The target is a ferrous iron transporter FeoA-like domain-containing protein from Aeropyrum sp.

Target sequence: MGRYGLTIMPLSVARAGSVNVTIREVKVDDELKFRLYYMGLFPGASIRIIRNDGFSPVIVEVQESLIAISRDTADSILVEVEEMW

Starting antibody Fv, with VH and VL each numbered sequentially: VH: EVKLEESGGGLVQPGGSMKLSCAASGFPFSNTPMDWVRQSPEKGLEWVAEIRPKSKNYATNYAESVKGRFTISRDDSRSVVYLQMNNLKPEDTGIYYCTGSSFLYWGQGTTLTVSS VL: DIVLTQSPASLAVSLGQRATISCRASESLLYDDINKLNWFQQKAGQPPKFLIYAASHLYSGVPARFSGSGSGTDFSLIIHPVEEDDTAVYFCQQTLELPVTFGGGTKLEIK

Here is the predicted structure of the unmutated complex.
């Protein structure tokens, strides 16, 4: 029995070190969405969670860049996380 | 606008074969896991199969009840996912939904009836 | 396999009142502080529609009168106030492990 599934969650609750995190939807106003997309944070993009302490901005790595994402914005970004046992 | 459109369902005799197709648009299909879920009055909603994107080597998983008889596949250049169904049984009867992006998106479904 | 048991099988609720639908999992769905439980709505003749993910988070476009609660093995979908448009069957789903499984459904009718 494998505990190995794909789970949807807000970026704001995704843990640092999570394996295979993919952006699925970005549900913010169009201006912010465009800026996020420009920085590489668009549906289908793979990211790595560098820091998420639950209180501070979420730090993610996309490609070669580190990006700080506010808690409110992270609540509106839907990610898919692959869990491994 | 996300669209998933299934086709290929119909009436088939037990032991027969059928291939379902699902045409997808409006999302980054080639980076997206795709699934088939079926629905019947007897068993409700039942997950059937998944296929992961190329970045996951197109890994597949199947419900035990269909393993060895069904094959899920995808064509990323055409944005289509398939379900080849062999040695069909009456209990395979139901509405087959194409679903994507970890069940966020669903097609309208195509009906398979396995009966003499 | 993780079994999801929904109750009641059906309920009738007066317009404007509160509907509560339960889902119980045979194993805890809590992993890394995330409950791997989703809720779907299915209206007659339509596919399921995604409502709630991670037990309590509303999917975009879902009215605020929908909410989800619970943790571990016991979960609830709450609709308040109930509207005519809410007539549907509601399903819970777990994504903690394969096979992905669904609850048996709860039919909501408006009196």
């Amino acid at each position: 029995m494998g505990r190995y599934g794909l789970t949807i969650m807000p970026l704001s609750v995704a843990r640092a070190g999570s394996v295979n995190v993919t952006i699925r939807e970005v549900k913010v106003d169009d201006e912010l969405k465009f800026r996020l997309y420009y920085m590489g944070l668009f549906p289908g993009a793979s990211i790595r969670i560098i820091r998420n302490d639950g209180f501070s901005p979420v730090i993610v790595e996309v490609q070669e860049s580190l990006i700080a994402i506010s808690r409110d914005t992270a609540d509106s970004i839907l990610v898919e996380v692959e869990e491994m046992w | 606008e996300v669209k998933l459109e299934e086709s290929g369902g119909g009436l088939v005799q037990p032991g027969g074969s059928m291939k379902l197709s699902c045409a997808a648009s409006g999302f980054p299909f080639s980076n997206t896991p795709m699934d088939w879920v079926r629905q019947s009055p007897e068993k409700g909603l039942e997950w059937v199969a998944e296929i992961r994107p190329k970045s996951k080597n197109y890994a597949t998983n199947y419900a035990e009840s269909v393993k060895g008889r069904f094959t899920i596949s995808r064509d990323d250049s055409r944005s289509v996912v398939y379900l080849q169904m062999n040695n069909l049984k009456p209990e395979d009867t139901g509405i087959y939904y194409c679903t994507g992006s970890s069940f966020l998106y669903w097609g309208q479904g195509t009906t398979l009836t396995v009966s003499s | 396999d993780i079994v999801l048991t929904q109750s009641p099988a059906s309920l009738a609720v007066s317009l404007g009142q509160r509907a509560t639908i339960s889902c119980r999992a045979s194993e805890s769905l809590l992993y890394d502080d995330i409950n791997k439980l989703n809720w779907f709505q299915q209206k007659a003749g339509q596919p399921p529609k995604f409502l709630i993910y991670a037990a309590s988070h509303l999917y975009s476009g879902v009215p605020a009168r929908f909410s989800g609660s619970g943790s571990g093995t016991d979960f609830s979908l709450i609709i308040h106030p109930v509207e005519e448009d809410d007539t549907a069957v509601y399903f819970c789903q777990q994504t903690l492990e394969l096979p992905v499984t669904f609850g048996g459904g709860t039919k909501l009718e408006i009196k």

All structures and binding effects here are predictions from evaluating modelled interfaces, not measurements.

## Two serines in CDR-H3

What happens when VH Ser101 goes to His and VH Ser102 to Asp? The modelled interface deteriorates sharply, with no reliable pose. VH Ser102 sits against the target's Ile8 and hydrogen-bonds to its Glu80, so an aspartate there probably meets charge repulsion. The parent, meaning the best design so far, changes only when a mutant beats it.

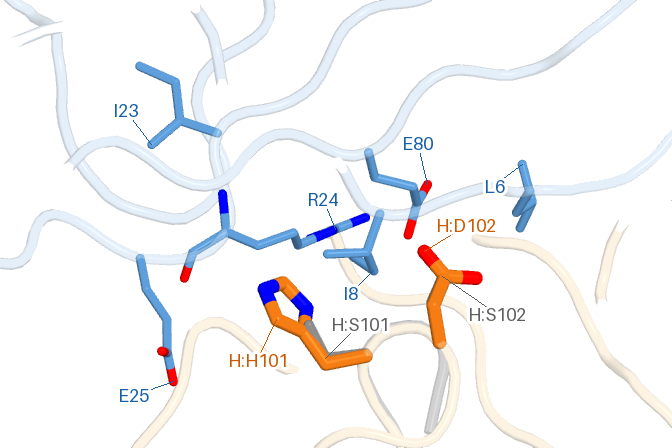
VH Ser101 to His and Ser102 to Asp on the parent's pose near Ile8, Arg24 and Glu80, with old side chains gray, new ones orange and target residues blue. Throughout, dashed lines are the polar contacts of just the one model drawn; only those that persist from model to model count as bonds in the text.

## Tryptophan in CDR-H1

How about VH Pro33 to Trp with VL Glu97 to Gln? The modelled interface holds about level. The tryptophan keeps the proline's contact with target Leu6 and trades Glu80 for Tyr4, Gly5 and Glu82, while the glutamine rests on Met1. Nearby, VH Arg52 loses its salt bridge to target Glu82, so gains and losses may cancel.

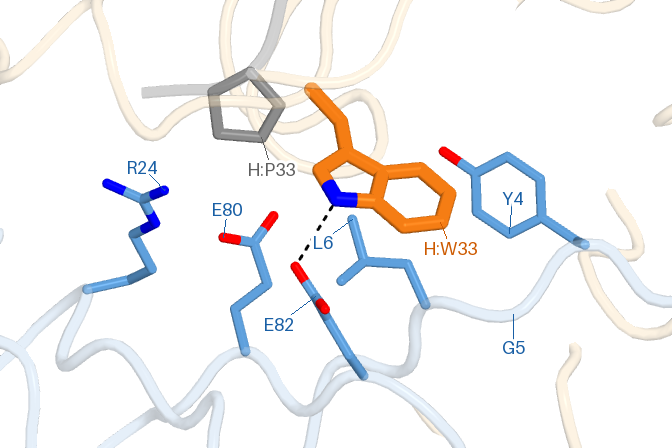
VH Pro33 to Trp beside target Tyr4, Leu6 and Glu82.

## Polar groups in CDR-L1

What follows from VL Tyr31 to Phe and VL Lys36 to Gln? A severe deterioration leaves the modelled interface without a dependable pose. In the parent, the tyrosine lies against target Glu83, while the lysine forms a salt bridge with it and hydrogen-bonds to Thr7. Losing that positive charge is a plausible cause, though the missing hydroxyl could also matter.

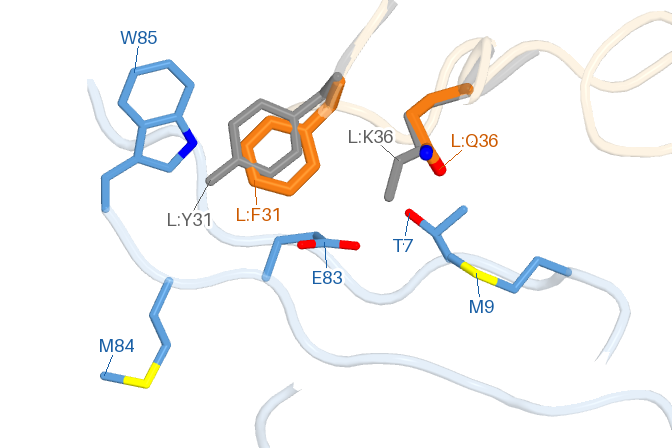
VL Tyr31 to Phe and Lys36 to Gln on the parent's pose, near target Thr7 and Glu83.

## Asparagine in CDR-H2

And VH Arg52 to Asn with VL Tyr31 to His? The modelled interface deteriorates heavily, and no convincing pose emerges. The arginine leans on target Leu6 and pairs with Glu82, and a short, neutral asparagine is unlikely to do both. The histidine also alters the ring beside target Glu83, so the blame may be shared.

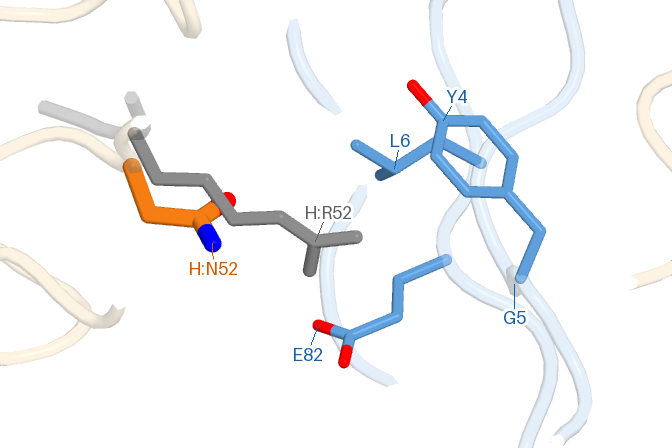
VH Arg52 to Asn near target Leu6 and Glu82.

## Arginine and tyrosine

What do VH Lys56 to Arg and VL Glu97 to Tyr do? The modelled interface improves, and this mutant becomes the parent. The arginine keeps the lysine's hydrogen bond to target Asn20 and salt bridge to Glu82, and now packs against both. The tyrosine settles on target Tyr4, which the glutamate only grazed, and neighbouring VL Leu96 gains a backbone hydrogen bond to Gly5. Either mutation could be responsible.

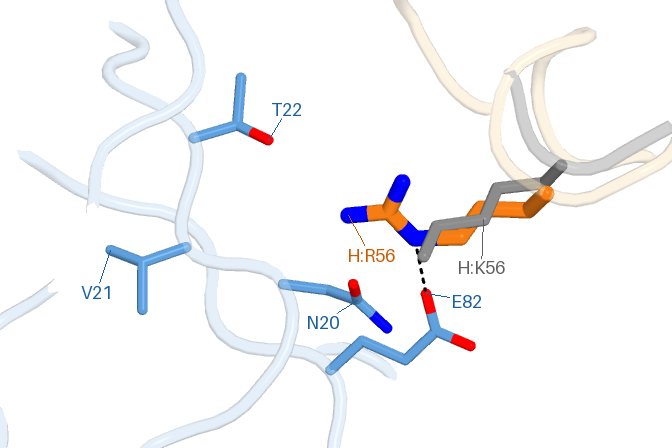
VH Lys56 to Arg beside target Asn20 and Glu82.

## Swapping leucines

How does VH Arg56 to Leu fare alongside VL Leu96 to Thr? The modelled interface deteriorates. The new leucine touches target Leu6, Asn20 and Glu82, but cannot supply the arginine's hydrogen bond or salt bridge. The threonine hardly reaches target Tyr4, and the backbone bond to Gly5 disappears. Both losses could contribute.

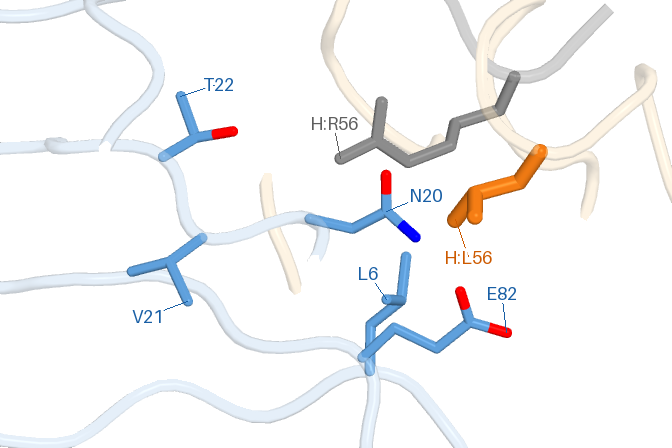
VH Arg56 to Leu near target Leu6, Asn20 and Glu82.

## Positions 52 and 98

What if VH Arg52 to Asn is paired with VL Leu98 to Glu? The modelled interface deteriorates so far that no pose is trustworthy. VL Leu98 lies on target Gly5, where a charge may be unwelcome. Still, both mutants with VH Asn52 lose their pose, which points toward the arginine, here also bonded to the backbone of target Tyr4.

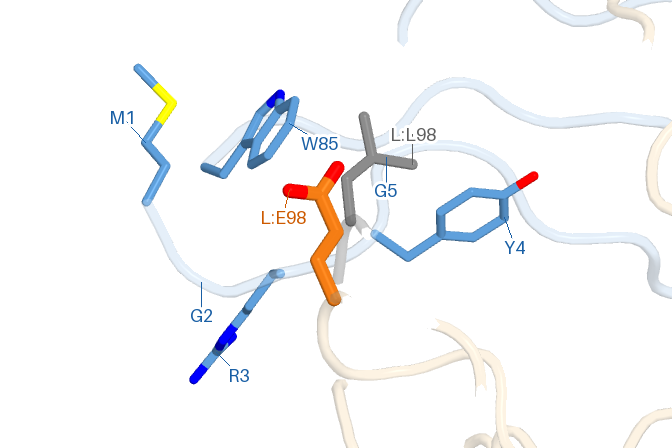
VL Leu98 to Glu beside target Arg3, Tyr4 and Gly5.

## Threonine and phenylalanine

Where do VH Arg56 to Thr and VH Ser101 to Phe lead? To a modelled interface that deteriorates. The phenylalanine gains packing on target Arg24, but the threonine only brushes Glu82 and loses Asn20. As with leucine, this suggests that VH position 56 benefits from a long, positive side chain.

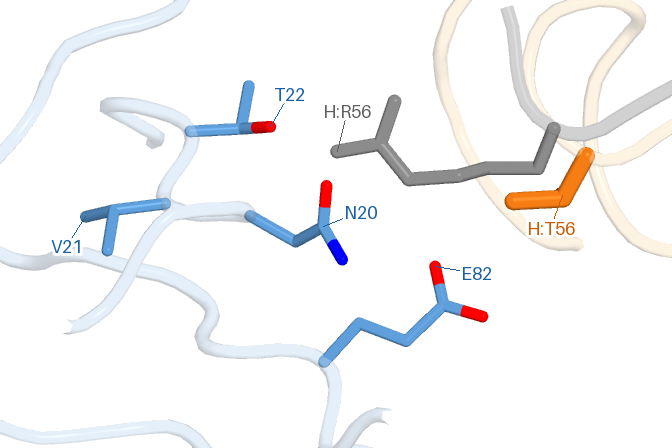
VH Arg56 to Thr near target Asn20 and Glu82.

## Two VL tyrosines

What comes of VL Tyr59 to Ile and VL Tyr97 to Asp? The modelled interface deteriorates despite a new salt bridge from the aspartate to target Arg3. Ring packing on target Tyr4 is gone, and the isoleucine gives up the hydrogen bond to Glu25 and most contact with Leu78. The new charge pair apparently cannot make up for the lost tyrosines.

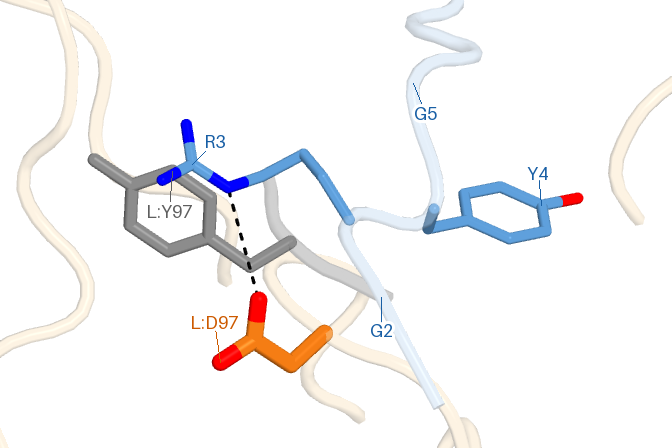
VL Tyr97 to Asp beside target Arg3 and Tyr4.

## Glutamate in the framework

How does VH Pro33 to Trp behave with VL Tyr53 to Glu? The modelled interface deteriorates drastically and has no credible pose. The framework tyrosine covers target Ile8, Met9, Pro10 and Leu78, a nonpolar patch ill suited to a carboxylate. Since the tryptophan was tolerated earlier, the glutamate is the likelier culprit.

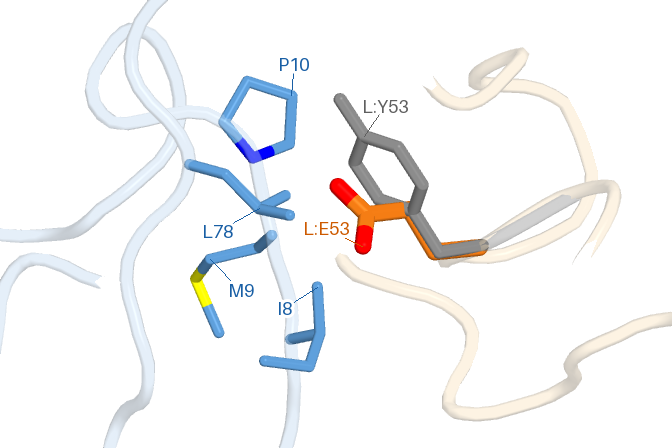
VL Tyr53 to Glu on the parent's pose, facing target Ile8, Met9, Pro10 and Leu78.

## An amide and a ring

What about VL Asp32 to Asn and VL His57 to Tyr? The modelled interface improves, and both mutations are carried forward. The aspartate sat close to the like charge of target Glu83, whereas the asparagine hydrogen-bonds to it and still packs on Arg15. The tyrosine extends the histidine's contact from target Pro10 to Val13. Relieved repulsion and broader packing may each help.

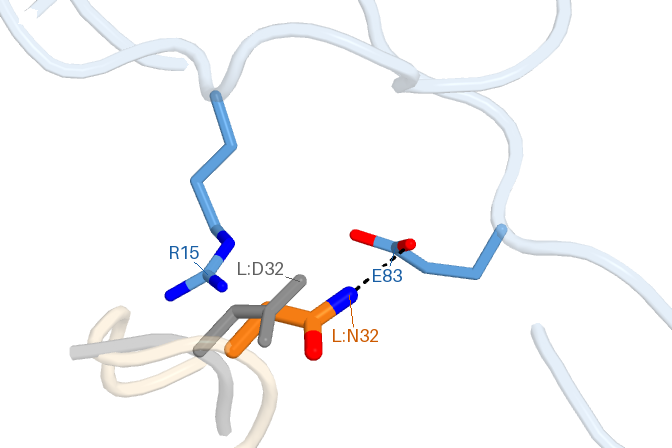
VL Asp32 to Asn with target Arg15 and Glu83.

## Positions 33 and 34

What results from VH Pro33 to Gln and VL Ile34 to Tyr? The modelled interface deteriorates, although the glutamine hydrogen-bonds to target Tyr4 and the tyrosine to the backbone of Val13. Packing is lost between VH position 33 and target Glu80, VH Arg52 and Leu6, and VL Asn32 and Arg15. The larger side chains may be unsettling their neighbours.

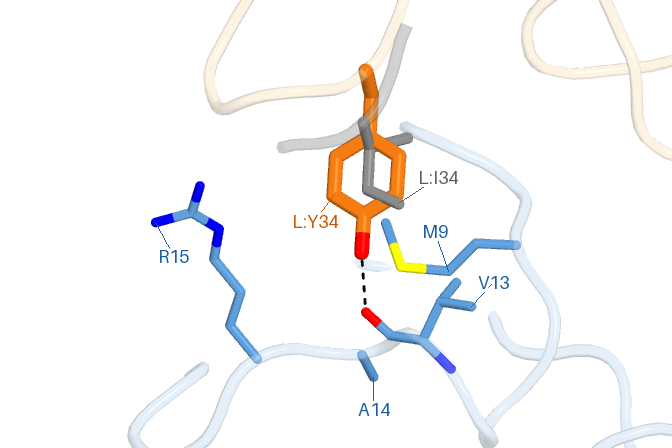
VL Ile34 to Tyr near target Met9, Val13 and Arg15.

## Threonine and leucine

What is the effect of VH Ser102 to Thr with VL Tyr57 to Leu? The modelled interface improves, giving a new parent. Threonine preserves the hydrogen bond to target Glu80 and contact with Ile8, and also reaches Leu6, presumably through its extra methyl. The leucine keeps target Pro10 but lets go of Val13. The contacts favor the threonine as the explanation, though it is not tested alone.

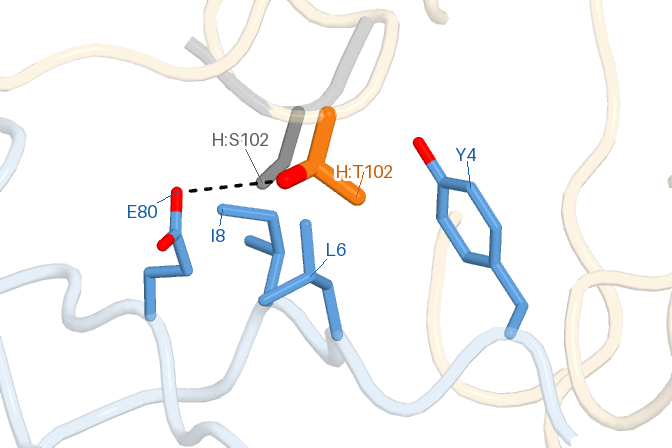
VH Ser102 to Thr among target Leu6, Ile8 and Glu80.

## Two VL leucines

What happens with VL Leu57 to Tyr and VL Leu98 to Gly? Here the modelled interface deteriorates. The tyrosine touches only target Pro10, as the leucine did. Glycine retains a backbone hydrogen bond to target Gly2 but loses the packing across Gly2, Arg3 and Tyr4, which is the more visible cost.

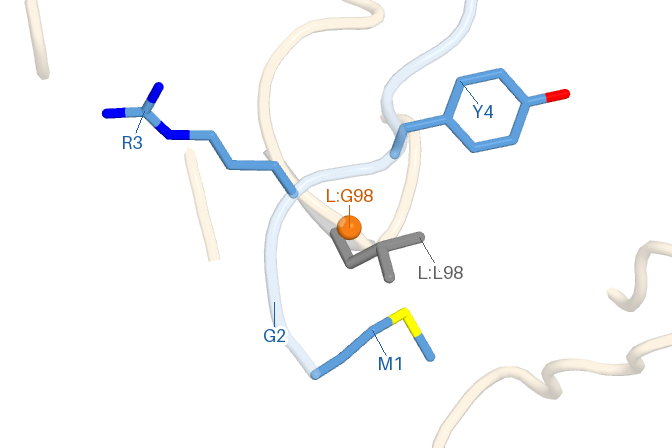
VL Leu98 to Gly beside target Gly2, Arg3 and Tyr4.

## Proline in CDR-L3

How do VL Leu57 to Thr and VL Tyr97 to Pro fare? The modelled interface deteriorates steeply. The threonine scarcely meets target Pro10, and the proline contacts Trp85 in place of Met1 and Arg3. CDR-H1 also loses its contacts with target Gly44 and a hydrogen bond to Tyr4, suggesting a wider shift in the fit.

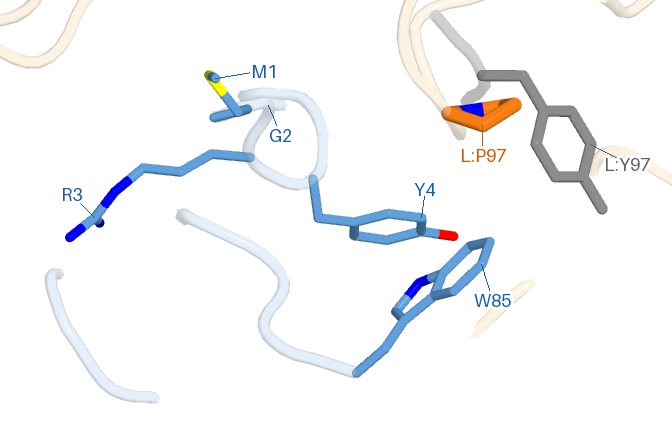
VL Tyr97 to Pro near target Met1, Arg3 and Trp85.

## A pair of asparagines

And VH Arg56 to Asn with VL Tyr53 to Asn? The modelled interface deteriorates by a wide margin. The VH salt bridge to target Glu82 becomes a neutral hydrogen bond. The VL asparagine touches target Ile8 and bonds to its backbone, but abandons Met9, Pro10 and Leu78. Small polar groups seem poor substitutes for the charge and the ring.

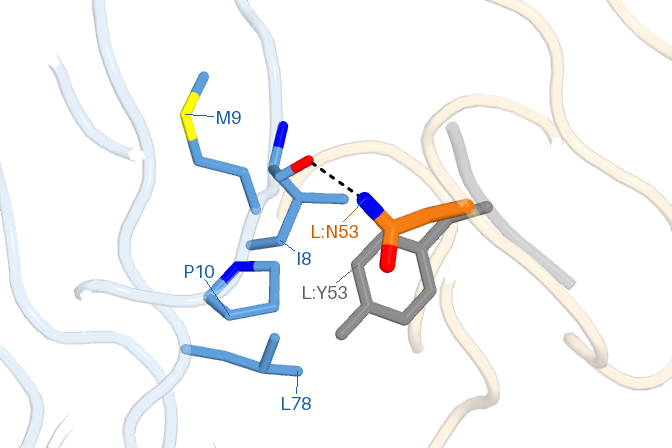
VL Tyr53 to Asn facing target Ile8, Met9, Pro10 and Leu78.

## What the predictions favor

The best design carries VH Lys56 to Arg and Ser102 to Thr, plus VL Asp32 to Asn, His57 to Leu and Glu97 to Tyr. Its modelled interface is confidently placed and greatly improved over the start.

Final design: VH: EVKLEESGGGLVQPGGSMKLSCAASGFPFSNTPMDWVRQSPEKGLEWVAEIRPKSRNYATNYAESVKGRFTISRDDSRSVVYLQMNNLKPEDTGIYYCTGSTFLYWGQGTTLTVSS VL: DIVLTQSPASLAVSLGQRATISCRASESLLYNDINKLNWFQQKAGQPPKFLIYAASLLYSGVPARFSGSGSGTDFSLIIHPVEEDDTAVYFCQQTLYLPVTFGGGTKLEIK

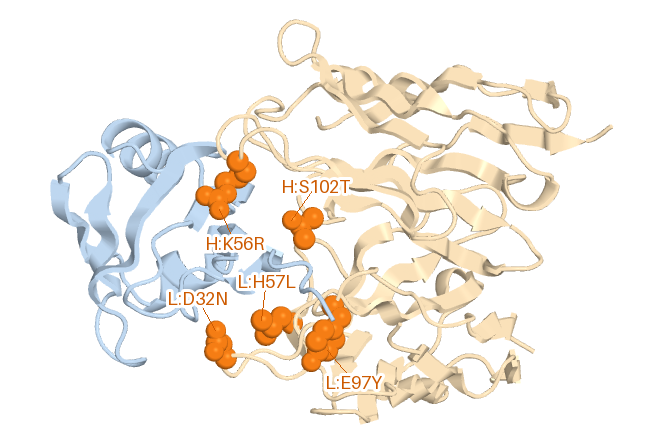
The final complex, with the target pale blue, the binder pale orange and the changed side chains as orange spheres.

Because mutations came in pairs, individual preferences remain inferences. Along the target's acidic residues, the predictions favor positive or neutral hydrogen-bonding partners: VH Arg52 and Arg56 at Glu82, VL Lys36 and Asn32 near Glu83, VL Tyr59 at Glu25, and VH Thr102 at Glu80, where it also meets Leu6 and Ile8.

Elsewhere they favor substantial packing. VL Tyr53 covers the target's Ile8, Met9, Pro10 and Leu78, with VL Leu57 on Pro10, while VL Leu96, Tyr97 and Leu98 hold the target's N-terminal stretch. The changes to avoid are placing acids near the target's glutamates or its nonpolar patch, shortening the VH arginines, and giving up broad packing for an isolated polar contact.